An isoleucine on a strand of Paenibacillus CheW, a chemotaxis protein, offered both its side chain and its backbone to the 65-residue minibinder discussed here. All structures and outcomes below came from a predictive model, and none was tested experimentally.

CheW target: MQGTGQEQYVEFGIESEQYAIRIQDIHEIIKMQNITQIPNVMPYVKGVINLRGKIVPVISLRNLFQHDEKEYSKTTRIVVVHHQEDAVGIVVDRVNKVTTFSDIQLPPDCVGGISGSFFTGIGFTDSGLVGILKLDEVLVHE

Starting binder: EKLVRRRFRELRRELKRGSSLKRVRRAFKKFMNAFGMPDVNEKDYSRSFIRFIYRILQTPEERRQ

Predicted starting complex, target first:
């Protein structure tokens, strides 16, 4: 078990819900840019972008979590995360802040209508629950 | 669209049959070119990366087999 120093997370939102990814798993956060669409992919796959010469696939967390697709706004961001040796972009409605959690619990089987398998933990804050994403499950969901 | 589908199927074939990295990279480059992703140097990509991209970009039908 690692020491008691609290890991930092980036908190972001989809609709009224809050989620987080460990800051160490984040390569960078960028504004929306044109995404090259690939025909006949899974609904949650938006396509690919060329990030400084590297192909980065981009997925929609809204779609993966069974929300309606929505036009991008001024607050829409792509959170580019590390996966193994590669990067993947995740479209989110907004990025809130860098935070820590003093209390993280194991996820239940279902979190707000979403399978608990998408989370490594649930962070508790004064303003509510924050789902800590399990990237392996989010990025290549069956 | 038709070309993109053909190139993806060709990439799938090379991955499933365990082709050399050179053949897999060639199929990957053809696939990237088919949807207008120029300037991709396939030599910068490992087999594991190409397999990862392939898994993400599968059709619903291919994913469910």
């Amino acid at each position: 078990m690692q020491g008691t120093g609290q890991e930092q997370y980036v908190e972001f939102g989809i609709e009224s819900e809050q989620y987080a990814i460990r800051i160490q798993d984040i390569h960078e956060i960028i504004k929306m840019q044109n995404i090259t669409q690939i025909p006949n992919v899974m609904p949650y796959v938006k396509g690919v972008i060329n990030l400084r010469g590297k192909i980065v696939p981009v997925i929609s967390l809204r779609n993966l979590f069974q929300h309606d697709e929505k036009e991008y706004s001024k607050t829409t961001r792509i959170v580019v995360v590390h996966h193994q040796e590669d990067a993947v972009g995740i479209v989110v409605d907004r990025v809130n802040k860098v935070t820590t959690f003093s209390d993280i619990q194991l996820p239940p089987d279902c979190v707000g209508g979403i399978s608990g398998s998408f989370f490594t933990g649930i962070g508790f804050t004064d303003s509510g629950l924050v789902g800590i994403l399990k990237l392996d499950e989010v990025l290549v969901h069956e | 669209e038709k070309l993109v589908r053909r190139r993806f199927r060709e990439l799938r074939r090379e991955l499933k049959r365990g082709s050399s990295l050179k053949r897999v990279r060639r199929a990957f480059k053809k696939f990237m070119n088919a949807f207008g992703m120029p300037d991709v140097n396939e030599k910068d990509y490992s087999r594991s990366f190409i397999r990862f991209i392939y898994r993400i970009l599968q059709t619903p039908e291919e994913r469910r087999q």

Each candidate carried one binder substitution and was compared with the working design, meaning the best one up to that point.

M37I changed a loop methionine that rested against target V48 and N50. Predicted affinity turned out lower. The model could not place this variant reliably, so any explanation is tentative, but a shorter, β-branched side chain may have fitted the target strand less well.

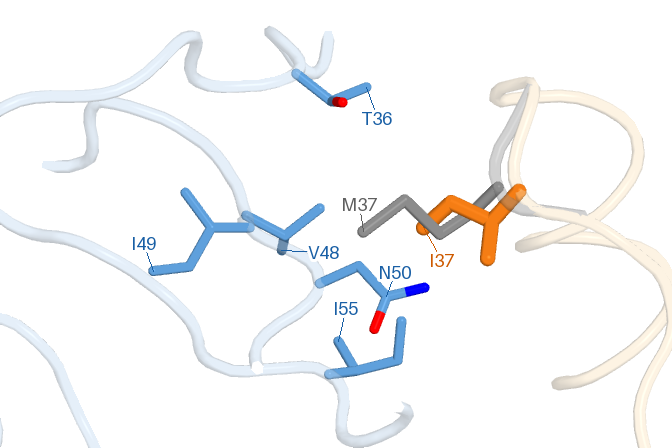
M37I laid onto the earlier pose, with the old side chain gray, the new one orange, and target T36, V48, I49, N50 and I55 blue. Dashes in these pictures mark polar contacts in a single prediction; the text goes by what most predictions agree on, which may be fewer bonds.

F49Q replaced a helix 3 phenylalanine lying against target D86. Once it was introduced, the modelled interaction strengthened greatly, and this became the working design. The glutamine packed against target E85 and hydrogen-bonded to its backbone. A neutral amide probably suited this acidic patch better than a hydrophobic ring.

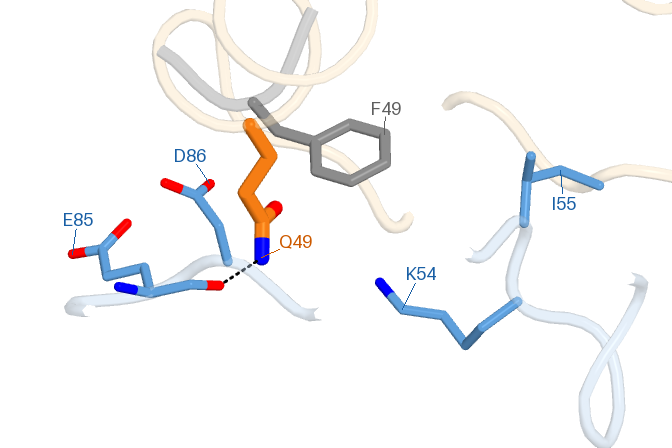
F49Q with target K54, I55, E85 and D86.

Y45D altered a loop tyrosine that hydrogen-bonded to the backbone of target I55. Per the model, it probably impaired recognition severely. The aspartate made no lasting contact, presumably being too short and unable to donate that bond. Binder N41 gained a backbone hydrogen bond with target G53, and binder I53 met target I55, without making up the loss.

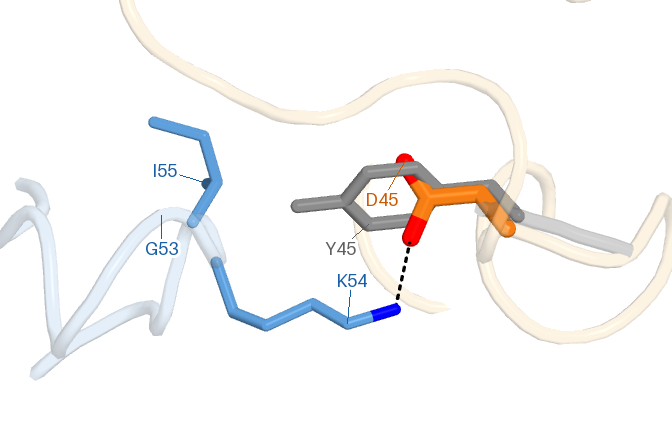
Y45D with target G53, K54 and I55.

Q49R exchanged the glutamine on target E85 for arginine. In silico, affinity fell. The backbone hydrogen bond to E85 survived, but the new positive charge sat near target K54, suggesting repulsion despite the acidic residues nearby.

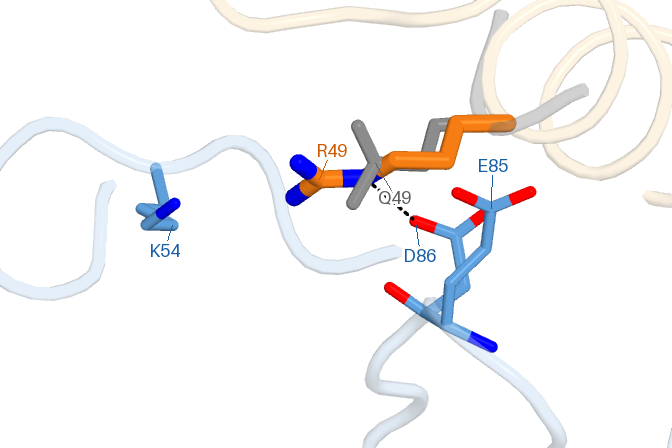
Q49R with target K54, E85 and D86.

D44E lengthened a loop aspartate that only grazed target K54. In this variant, predicted recognition was about the same, so aspartate stayed. The glutamate did form a salt bridge with K54, but the cost of desolvating and ordering flexible charged side chains may have cancelled the benefit.

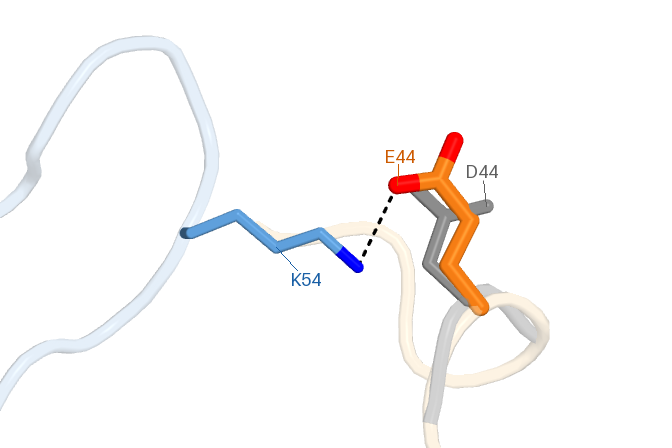
D44E with target K54.

Q49H put histidine in place of the glutamine bonded to target E85. The computed verdict was detrimental. Histidine merely brushed target I55 and D86, and its shorter, stiffer side chain probably could not reach the backbone as glutamine had.

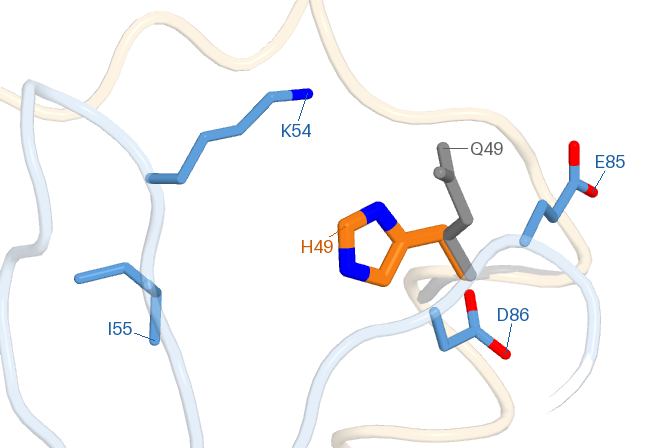
Q49H with target K54, I55, E85 and D86.

K2S shortened a lysine in the N-terminal loop that had no consistent contact with CheW. Predicted affinity came out higher, making K2S/F49Q the working design. The serine made only glancing contact with target P39, too little to explain the gain.

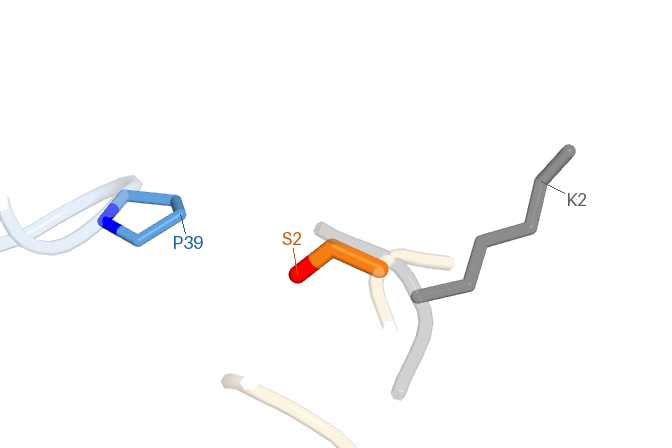
K2S with target P39.

R55N replaced a helix 3 arginine that leaned on target V140. With it in place, the modelled interaction persisted much as before, and the substitution was not kept. The asparagine had no stable partner, and binder R63 lost its hydrogen bond to target Y44, suggesting that neither lost contact contributed much.

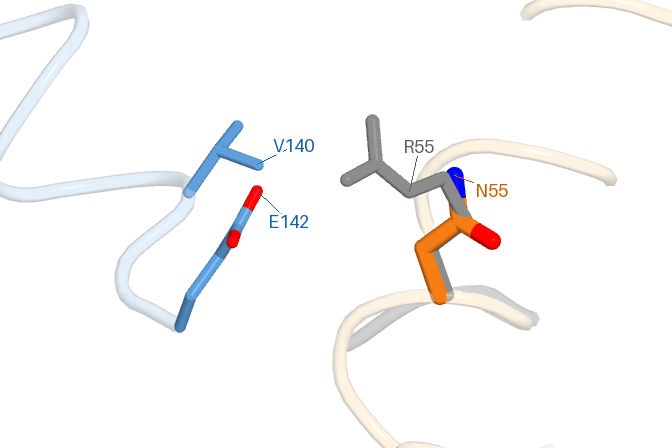
R55N with target V140 and E142.

R63V removed the helix 4 arginine that hydrogen-bonded to target Y44 and the backbone of target H141. According to the model, it probably left recognition intact, and the working design stayed as it was. The valine packed against target M42, while binder P60 picked up target N40. Either this packing offset the lost bonds, or they had mattered little.

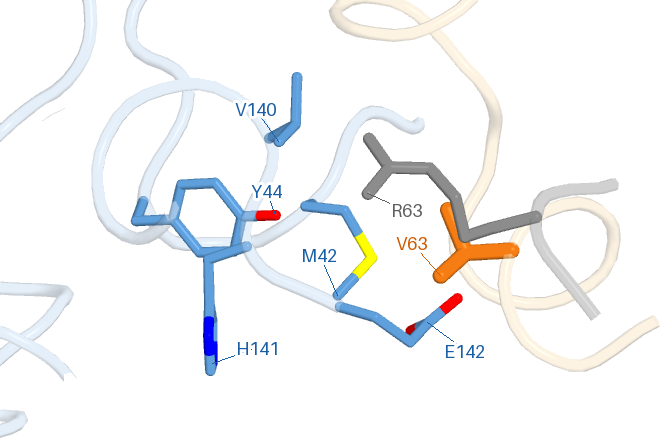
R63V with target M42, Y44, V140, H141 and E142.

Y45M swapped the loop tyrosine bonded to the backbone of target I55 for a flexible hydrophobic residue. Computed affinity dropped sharply. Methionine found no steady hold, although binder F28 and I53 now touched target I55 and binder N41 bonded to target G53. Hydrophobicity alone apparently could not replace the ring and its hydroxyl.

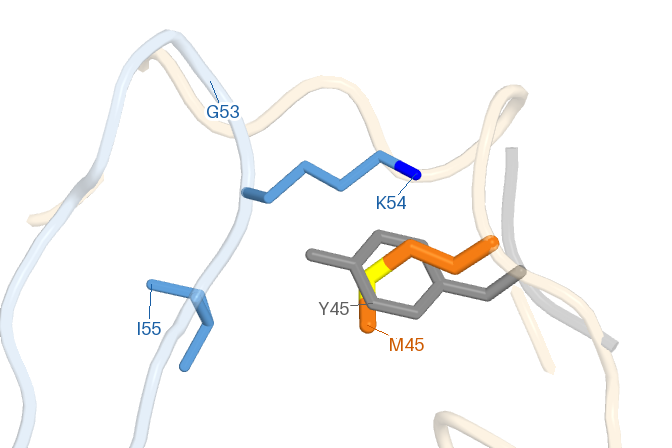
Y45M with target G53, K54 and I55.

L57Q placed an amide on helix 3 where leucine contacted target V41 and V48. Predicted recognition in this variant was far poorer. No reliable binding geometry emerged, but a plausible cause was a polar group facing valine side chains that offered it no hydrogen bonds.

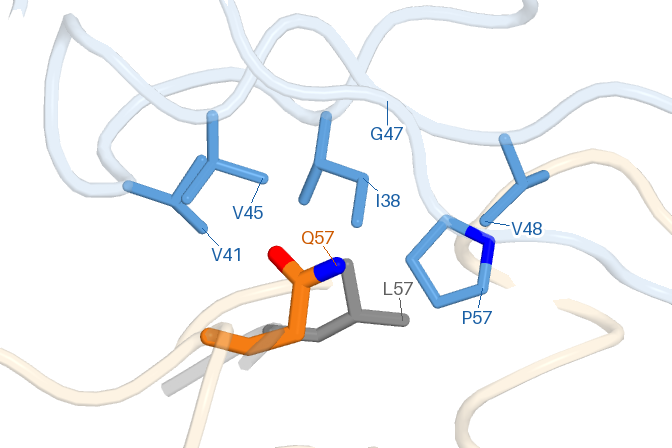
L57Q with target I38, V41, V45, G47, V48 and P57.

Y45F removed just the hydroxyl from the tyrosine bonded to target I55. The model judged it detrimental, though less so than aspartate or methionine. The ring lay against target K54 and I55 without the hydrogen bond, which suggested that ring and hydroxyl each contributed.

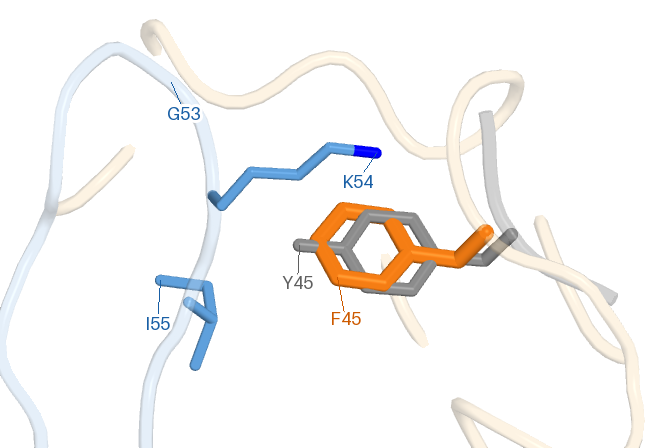
Y45F with target G53, K54 and I55.

Y45E put glutamate in place of that same tyrosine at the target I55 backbone. Predicted affinity turned out much lower. The glutamate formed a salt bridge with target K54, and the neighbouring contacts seen with methionine reappeared, while binder R5 lost target P39. A charge pair seemed a poor substitute for an aromatic hydrogen-bond donor.

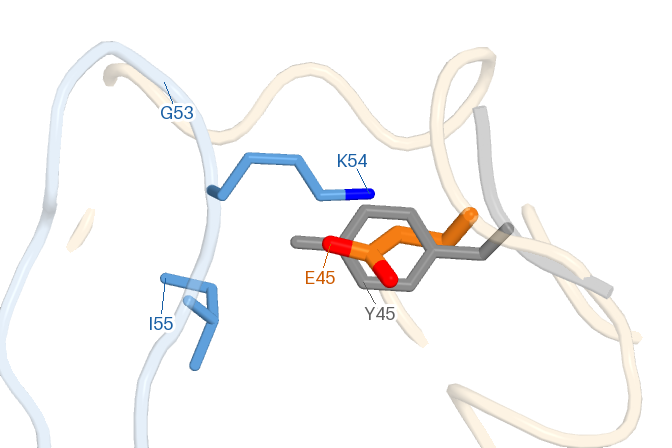
Y45E with target G53, K54 and I55.

V4F enlarged a helix 1 valine sitting on target P39. Once it was made, the modelled interaction weakened greatly. The ring reached target I38 as well as P39, and binder M37 and L57 gained contacts. However, binder R5, F35 and M37 lost their packing against target P39, V48 and N50, respectively, so the extra bulk may have shifted how the binder sat.

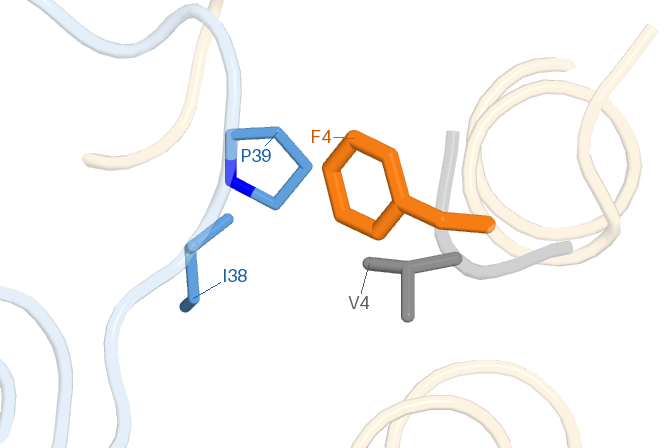
V4F with target I38 and P39.

M37N replaced the loop methionine, which in this working design lay across target I49, N50 and I55. Per the model, recognition probably suffered. Asparagine hydrogen-bonded to target N50 and still touched I55, but no longer met I49. Like isoleucine, it may have lacked the reach and flexibility to cover this surface.

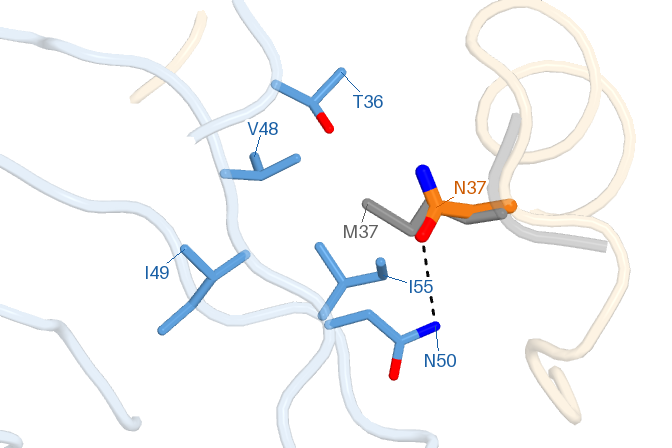
M37N with target T36, V48, I49, N50 and I55.

F35L trimmed a helix 2 phenylalanine that contacted target T36, I38, V48 and I55. In silico, affinity rose, and the substitution was kept. Leucine retained only I38 and V48, and binder M37 left target I55. In exchange, binder R5 and L57 reached target I38, and binder Y45 packed against target I55. The smaller side chain probably let its neighbours settle closer.

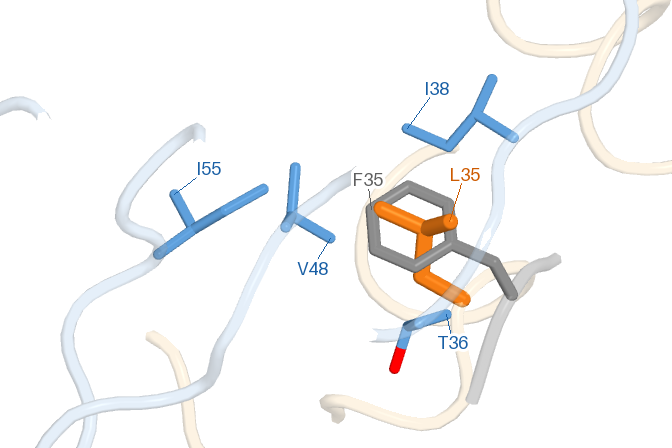
F35L with target T36, I38, V48 and I55.

The best design overall was K2S/F35L/F49Q, which ranked far above the start and had a confidently predicted interface.

Its sequence: ESLVRRRFRELRRELKRGSSLKRVRRAFKKFMNALGMPDVNEKDYSRSQIRFIYRILQTPEERRQ

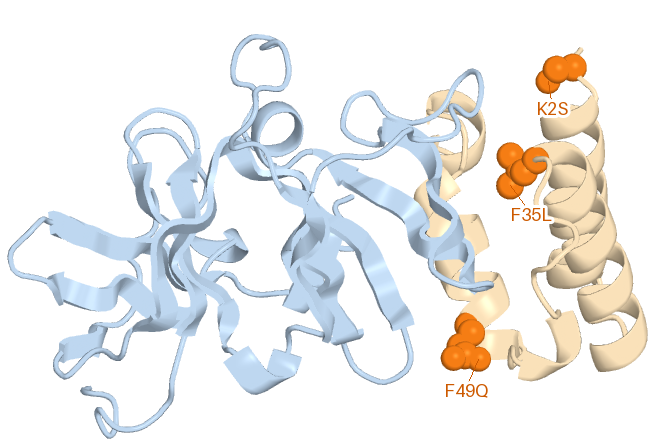
The final complex, with CheW pale blue, the binder pale orange, and the K2S/F35L/F49Q side chains as orange spheres.

For a binder to this face of CheW, the predictions favored moderately sized hydrophobic side chains over the patch around target I38, P39 and V48: valine at binder position 4, leucine at 35 and 57, and a flexible methionine at 37. They also favored two neutral residues that hydrogen-bonded to the target backbone, binder Y45 to target I55 and binder Q49 to target E85. Serine was preferred to lysine at binder position 2 for unclear reasons, while positions 44, 55 and 63 each tolerated the one substitution tried.

On the binder, the predictions argued against aromatic bulk at 4, a polar side chain at 57, shorter ones at 37, and a ring or positive charge at 49. Every replacement tried for Y45 also fared worse, especially those without an aromatic ring.